# Side-chain replacements in a nanobody modelled against a Halieaceae Hpt domain-containing protein

Target, an Hpt domain-containing protein from a Halieaceae bacterium: MPLVRAELLGRLKSMQTTPLPIDFAALTELMGGNHDGVCSLLEMFVSELLADLTASTIAIEANDRTTLQQIAHRLKGTSANLTALMLSATASELEQSCKEADDPQLLASHQKMIEQGTRLREAIAHWLDSASPTNESETDLSS

Starting nanobody (VHH), numbered sequentially rather than by an antibody scheme: EVQLVESGGGVVQPGGSLRLSCVASRISTYLLIMAWYRQTPGNQRDWLATINFNGKTAYADSVKGRFTVSRDNAKNTVYLQMNSLRPEDTALYYCRDFTYSYWGQGTLVTVSS

Structure prediction before any mutation:
Amino acid sequence: MPLVRAELLGRLKSMQTTPLPIDFAALTELMGGNHDGVCSLLEMFVSELLADLTASTIAIEANDRTTLQQIAHRLKGTSANLTALMLSATASELEQSCKEADDPQLLASHQKMIEQGTRLREAIAHWLDSASPTNESETDLSS
Amino acid sequence: EVQLVESGGGVVQPGGSLRLSCVASRISTYLLIMAWYRQTPGNQRDWLATINFNGKTAYADSVKGRFTVSRDNAKNTVYLQMNSLRPEDTALYYCRDFTYSYWGQGTLVTVSS
């Protein structure tokens, strides 16, 4: 089974060839080294992120730039503070686009934020699964 | 320009209770995630509790079961109810906002017999 495991590790590494969208080490330091605190914070953030991404899609479909700007402003701040700088940058761009851009540019800016938000949610979900004490798989080699 | 102000600290005997408040002002949007920390001299700030806008909470093991975080979104206020206080809970208590990354100035809690 060593060849199968090495191949799986190689595919996982290739999936992470780009920089992670959040700095988990910096976030752990922010929480004073408290791993459970980091997990809880990330779970809370993912819940709020999903809600805001969904609300942003509703707002742009309704042509509601005021609501979209408020969502973008909130995501810009929260994601930056949690070290998610790529999402923060796209949220900042969207916030500005709500004020100044035509509709095609607004839609493009929104799509960039959705893409970074989705990438961030997936990275957090993966990290939470691998960091869980119950996720350590010591029996997958025996089956 | 966002300002967080903690209040409710004071002197209490072991086994006593205090309720801390953190009022946010000069805000144009909701504070989604708020946390409480405490600090003793010469040490880093210790995370205690976190609450999101919808009221989901999390606690450090050292305070779980004794401390309760809650919020009143209409008042932009977060509370920390501290029960069964111990001398080791003596510290400067801070609230923190993760949307704008502000800290309050702190409120002192002293637990002494």

The site was mostly helical, combining hydrophobic target residues (L30, M31, L41, M44, F45, L82) with polar ones (E48, R74, T78, N81). In the starting nanobody, I33 of CDR1 and F98 of CDR3 rested on the hydrophobic surface, while N52 of CDR2 hydrogen-bonded to target E48. In the framework, Y37 bonded to the backbone of target L30, and W47 lay against target M31, N34 and G37.

All structures and outcomes described here were computed, and none was measured. Each mutant was compared with the parent, the best design at that point. Residues belong to the nanobody unless assigned to the target.

## 1. Y30S/F53H/N54G

Y30S/F53H/N54G was predicted to improve binding and became the parent. In CDR2, F53 and N54 had only grazed target E48, whereas H53 and G54 made backbone hydrogen bonds to it. Position 30 in CDR1 remained marginal to target R74, but T29 now leaned on that arginine, and K56 gained a salt bridge to target E43 and contact with target M44. Glycine may have helped the loop turn its backbone toward the carboxylate, although no replacement was tested alone.

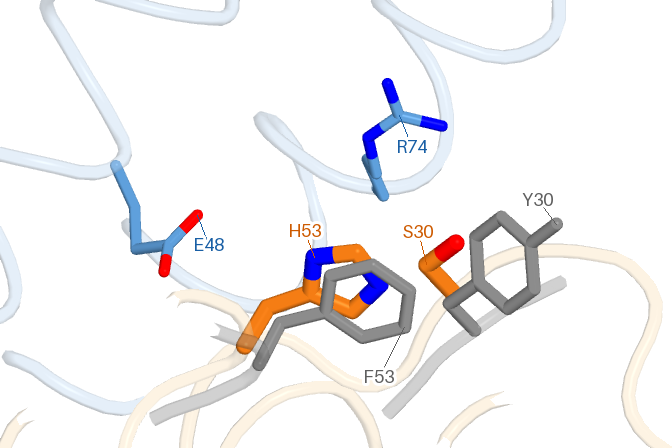
Y30S and F53H near target E48 and R74, with old side chains in gray, new ones in orange and target residues in blue. In every panel, a dashed line is a polar contact in that particular model; some don't hold up in repeat predictions, and the text doesn't count them.

## 2. I33L/F98L/T99R

I33L/F98L/T99R ranked far lower than the parent. I33 had contacted target L41 and F45, F98 had met target L41 and L82, and T99 had hydrogen-bonded to target T78. The mutant could not be placed reliably. Reshaped hydrophobic contacts or a new positive charge beside target R74 could have contributed.

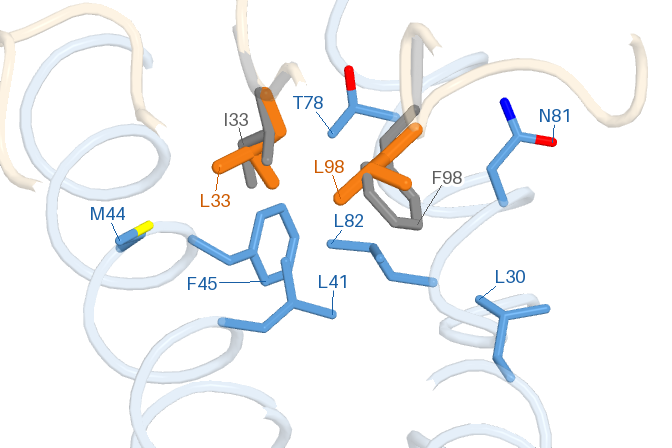
F98L and I33L, superposed on the parent's pose, with target L41, M44, F45 and L82.

## 3. A58V

A58V, in CDR2, was computed to be strongly unfavorable. Valine settled against target S40 and M44, which alanine had scarcely reached, but K56 lost its contact with that methionine. The two side chains may have competed in this parent, though the contacts hardly explain so large a penalty.

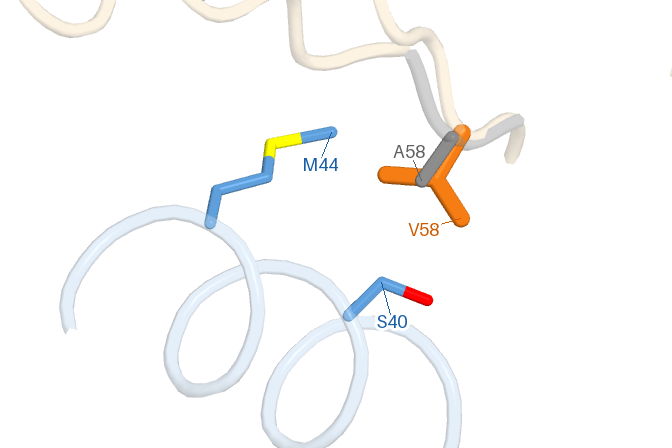
A58V with target S40 and M44.

## 4. L31D

L31D was predicted to impair binding severely. L31, in CDR1, had no persistent target contact, and the mutant yielded no dependable binding mode, so the contacts offer no explanation. The added charge may have disturbed the loop.

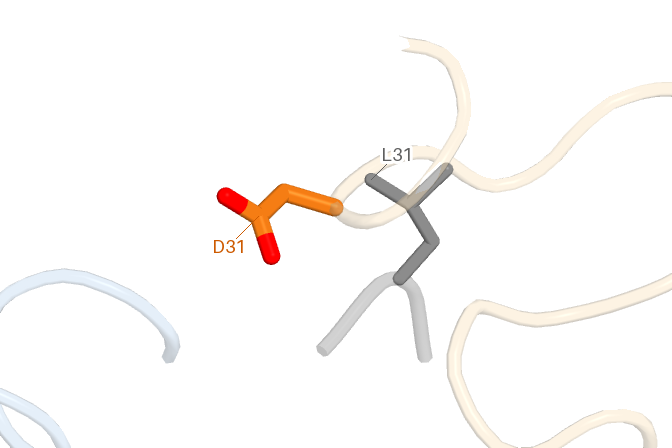
L31D, with no target residue near enough to be drawn.

## 5. G54Y

With G54Y, the modelled interface deteriorated sharply. Tyrosine lay against target E48 and A51, but glycine's backbone hydrogen bond to that glutamate disappeared. In CDR1, T29 also parted from target R74, and L32 from target E48. A bulky ring at this CDR2 position apparently cost more than its new contacts returned.

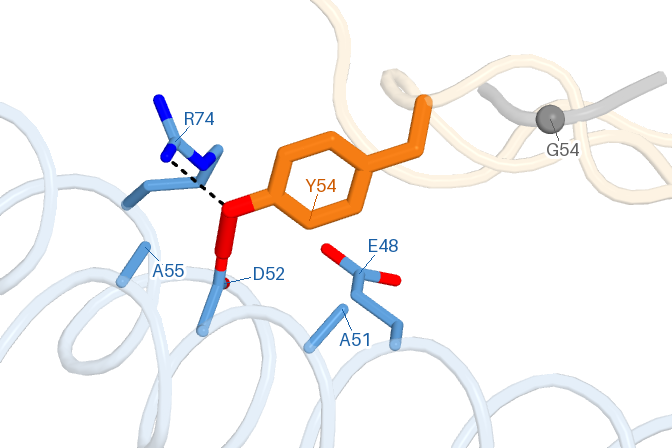
G54Y with target E48, A51, D52, A55 and R74.

## 6. G54S/A58D/Y100F

G54S/A58D/Y100F was predicted to destabilize the complex greatly. No reliable arrangement emerged. On the parent's geometry, Y100F in CDR3 removed the hydroxyl that probably bonded to target H73, A58D brought a charge near the nonpolar target M44, and G54S restricted the backbone facing target E48. These effects could not be separated.

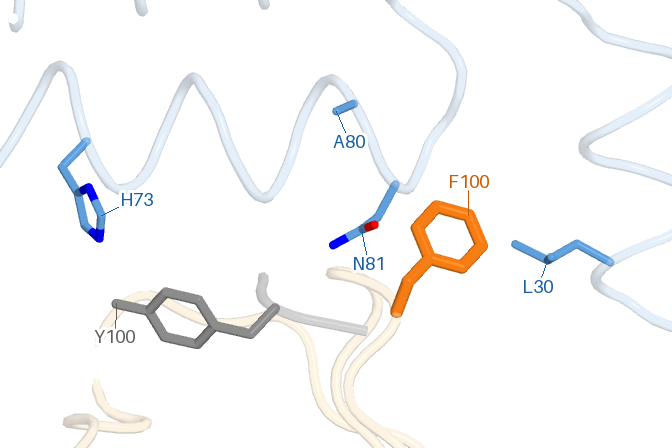
Y100F, superposed on the parent's pose, with target L30, H73, A80 and N81.

## 7. L32I/G54L/F98L

The L32I/G54L/F98L mutant ranked much lower. L32 in CDR1 had touched target E48, R74 and T78, G54 had bonded to target E48, and F98 had covered target L41 and L82. The mutant's placement was uncertain, leaving altered branching, reduced loop flexibility and loss of the aromatic ring all as possible causes.

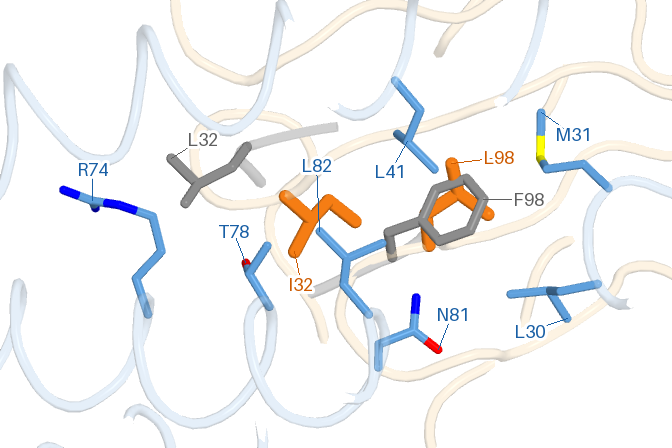
F98L and L32I with target L41, R74, T78, N81 and L82.

## 8. L32I/I51L/H53M

L32I/I51L/H53M was computed to be highly unfavorable. It altered L32, which adjoined target R74 and T78, together with I51 at the fringe of target M44 and H53, which had a backbone bond to target E48. No convincing complex was obtained. Even leucine and isoleucine differ in backbone preference, so either loop may have changed shape.

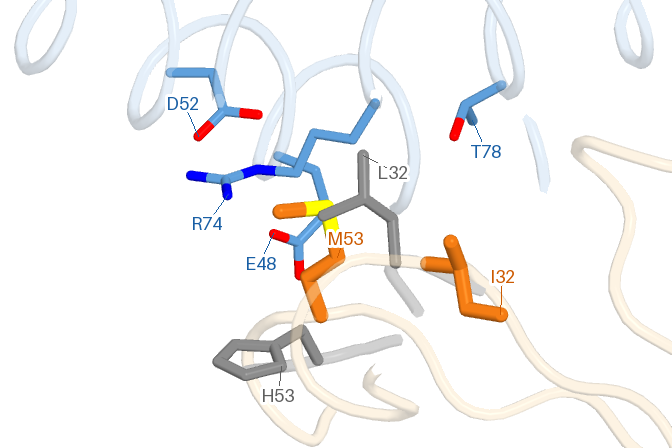
L32I and H53M, superposed on the parent's pose, with target E48, D52, R74 and T78.

## 9. T29S/Y100P/S101G

The modelled interface deteriorated markedly with T29S/Y100P/S101G. T29 had engaged target R74, Y100 target H73, and S101 target N81, but of their successors only P100 even brushed the target, at L30. The nanobody shifted, bringing Y37 and F98 onto target M31 while L32 left target E48, R74 and T78. Adjacent proline and glycine plausibly reshaped CDR3.

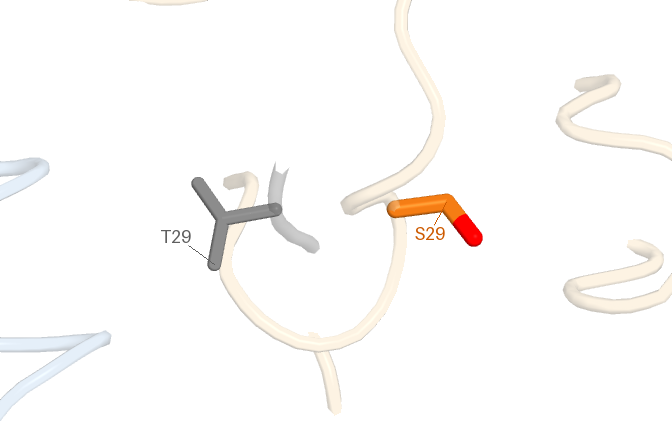
T29S, with the parent superposed on the mutant's pose and no target residue near enough to be drawn.

## 10. N52G/T57S/F98M

N52G/T57S/F98M was predicted to impair binding substantially. N52 had touched target M44 and hydrogen-bonded to target E48, whereas T57 was peripheral. Glycine removed the polar side chain, and methionine replaced the rigid ring over target L41 and L82 with a flexible chain. Either might have mattered, but the mutant gave no trustworthy structure to examine.

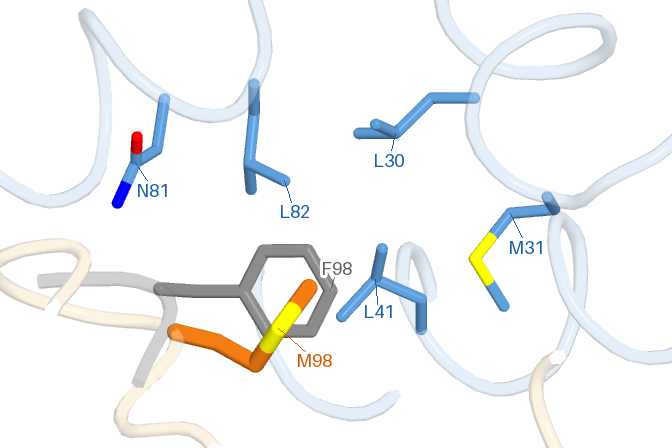
F98M with target L30, M31, L41, N81 and L82.

## 11. N52H/T57Y/F98W

N52H/T57Y/F98W ranked far below the parent. The same positions now carried larger rings, and the binding mode was again unresolved. Crowding around target M44 and E48, or over target L41 and L82, was a possible cause.

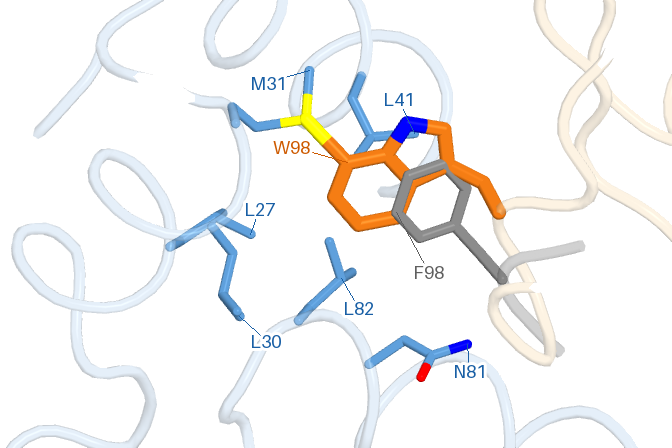
F98W with target L27, L30, M31, L41, N81 and L82.

## 12. I33Y

I33Y was predicted to stabilize the complex and was carried forward. Tyrosine kept isoleucine's contacts with target L41 and F45, extended to target M44 and T78, and hydrogen-bonded to the backbone of target F45. H53 took over contact with target R74 from T29, and L32 left target E48. A ring tipped with a hydroxyl appeared to suit this hydrophobic patch and its polar border.

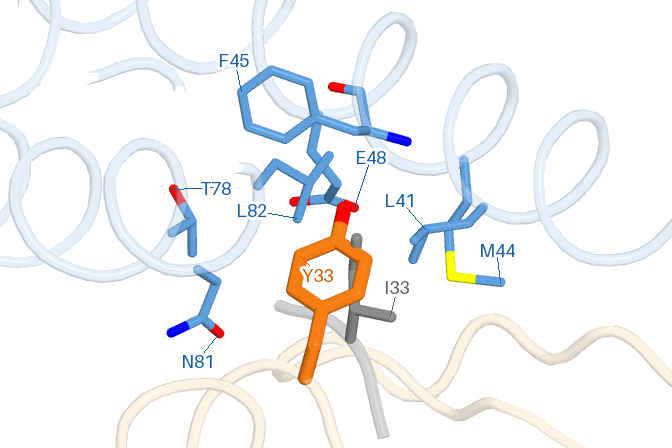
I33Y with target L41, M44, F45, E48 and T78.

## 13. Y33S/A58D/F98H

Y33S/A58D/F98H was computed to be very unfavorable. The nanobody adopted a different pose, in which S33 merely skimmed target E61 and neither D58 nor H98 held a lasting contact. Making all three positions more polar probably removed the match to target L30, L41, M44 and F45.

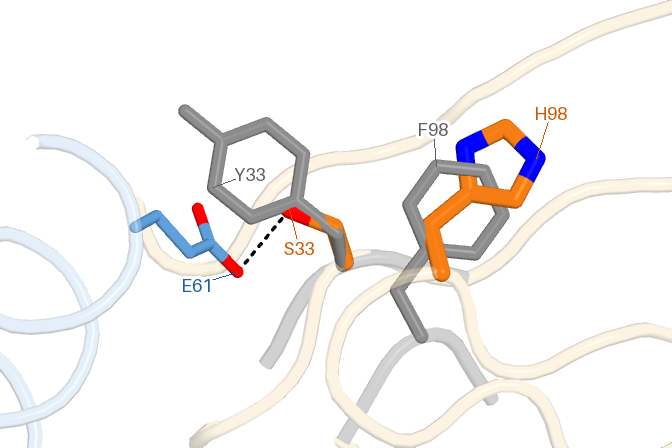
Y33S and F98H with target E61, the parent being superposed on the mutant's pose.

## 14. N52S/A58V/T99S

With N52S/A58V/T99S the modelled interface improved, and this mutant became the parent. S52 retained the hydrogen bond to target E48 and added contact with target M44, V58 fitted against target S40 and M44, and S99 bonded to target N81, as T99 had through a backbone interaction. K56 reached target E48, F98 exchanged target L41 for target L82, and T50 withdrew from target M44.

A58V alone had been strongly unfavorable in mutant 3, but here K56 touched target M44 alongside it. The smaller serines or the intervening I33Y may have accommodated valine, although its own contribution remained unknown.

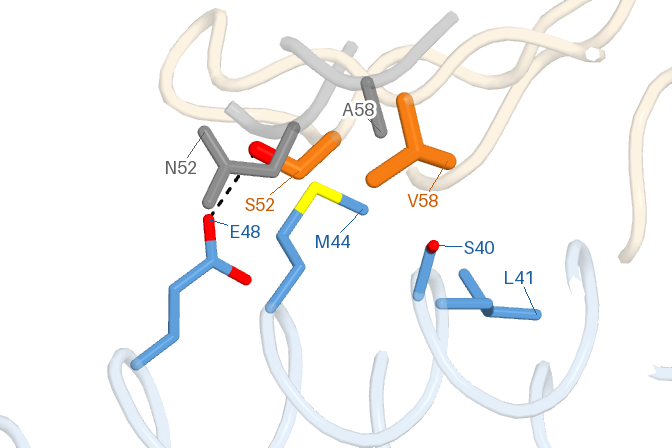
N52S and A58V with target S40, L41, M44 and E48.

## 15. F98W

F98W ranked lower than the new parent. Tryptophan kept contact with target L30 and L82 and added target M31 and L41, but gave up target N81. Elsewhere, L31 met target R74, and R96 lost target L30. The larger ring covered more hydrophobic surface, apparently at some cost to the fit of CDR3.

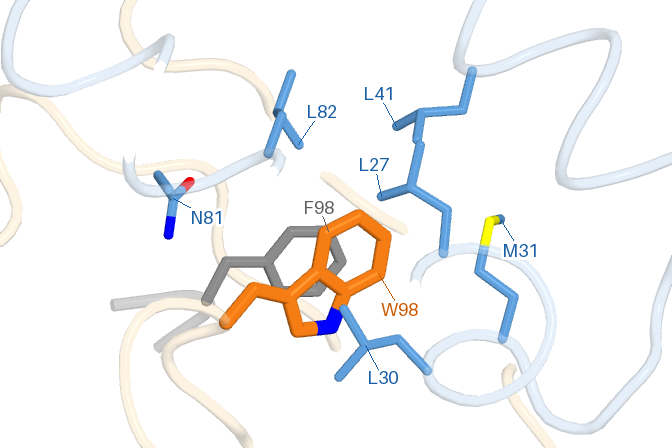
F98W among target L27, L30, M31, L41, N81 and L82.

## 16. L32F/T50I/F98Y

L32F/T50I/F98Y was predicted to destabilize the complex considerably. F32 kept leucine's contacts with target G77 and T78 but not target N81. I50 in CDR2 pressed more closely than threonine on target M31 and L41, and Y98 had the same partners as phenylalanine. These modest differences did not account for the size of the decline.

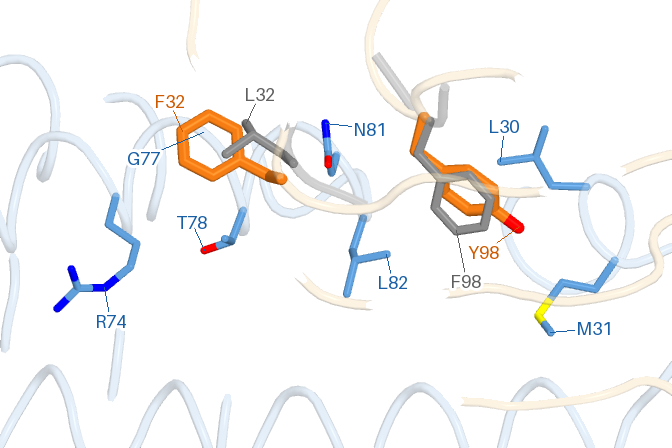
F98Y and L32F with target L30, G77, T78, N81 and L82.

## 17. L32K/Y33F/S99A

For L32K/Y33F/S99A, binding was predicted to be greatly impaired. K32 lost leucine's fit against target G77, T78 and N81. F33 stayed on the hydrophobic patch but lacked the hydrogen bond that Y33 made to target E48 in this parent, and A99 touched target N81 without bonding to it. V58 and R96 also lost contacts. F98 spread onto target L27, M31 and L41, and D61 moved away from the like-charged target D36, but these gains evidently did not compensate.

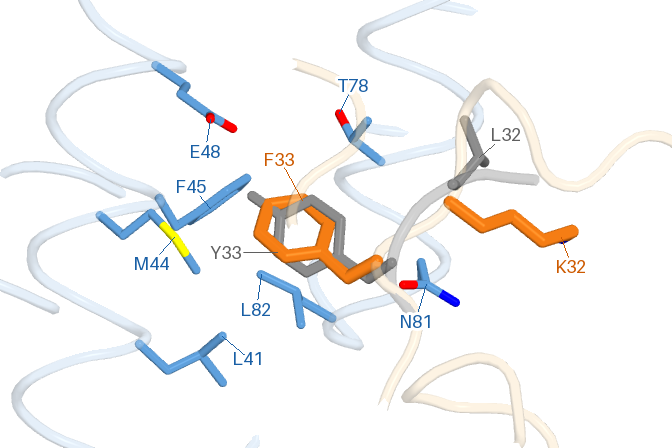
Y33F and L32K with target L41, M44, F45, E48, T78 and N81.

## 18. F98V

F98V was computed to be strongly unfavorable. Valine met target M31 and L41 instead of target L30, N81 and L82, and the nanobody shifted. Although D97 gained a hydrogen bond to target N81, L32 separated from target G77 and K56 from target E48. The short, branched side chain was probably unable to span the surface that phenylalanine covered.

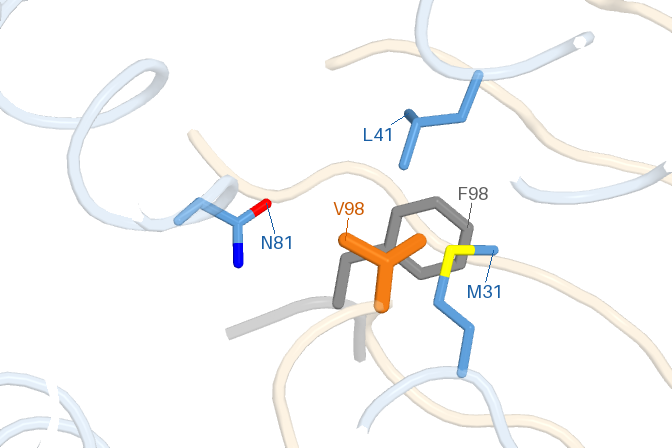
F98V with target M31, L41 and N81, the parent being superposed on the mutant's pose.

## Final design and target preferences

Mutant 14 was the best design overall and ranked far higher than the start, with a confidently predicted interface. It carried Y30S/I33Y/N52S/F53H/N54G/A58V/T99S.

Final sequence: EVQLVESGGGVVQPGGSLRLSCVASRISTSLLYMAWYRQTPGNQRDWLATISHGGKTVYADSVKGRFTVSRDNAKNTVYLQMNSLRPEDTALYYCRDFSYSYWGQGTLVTVSS

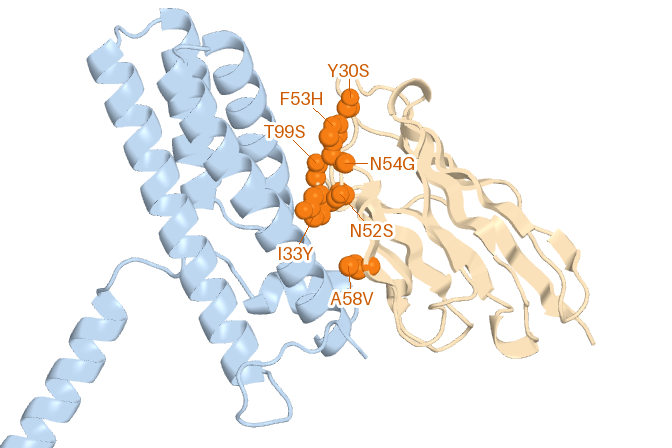
The final complex, with the target in pale blue, the nanobody in pale orange and side chains differing from the start as orange spheres.

The predictions favored two aromatic anchors. Tyrosine at 33 covered target L41, T78 and L82 while hydrogen-bonding to target E48 and N81. Phenylalanine at 98 spanned target L30, N81 and L82, where tryptophan ranked lower and valine far lower. Leucine at 32 and framework Y37 and W47 supported these anchors.

Around them, the favored designs carried small residues: glycine at 54, and serines at 52 and 99 bonding to target E48 and N81, respectively. H53 lay against target R74, and K56 and V58 shared target M44, although valine was acceptable only in the later background. The predictions argued against bulk at 54, aspartate at 31, and combinations that put small or polar residues at the anchors or stripped the neighboring hydrogen bonds. Extra hydrophobic contact was generally not favored when it displaced existing interactions without adding a polar one.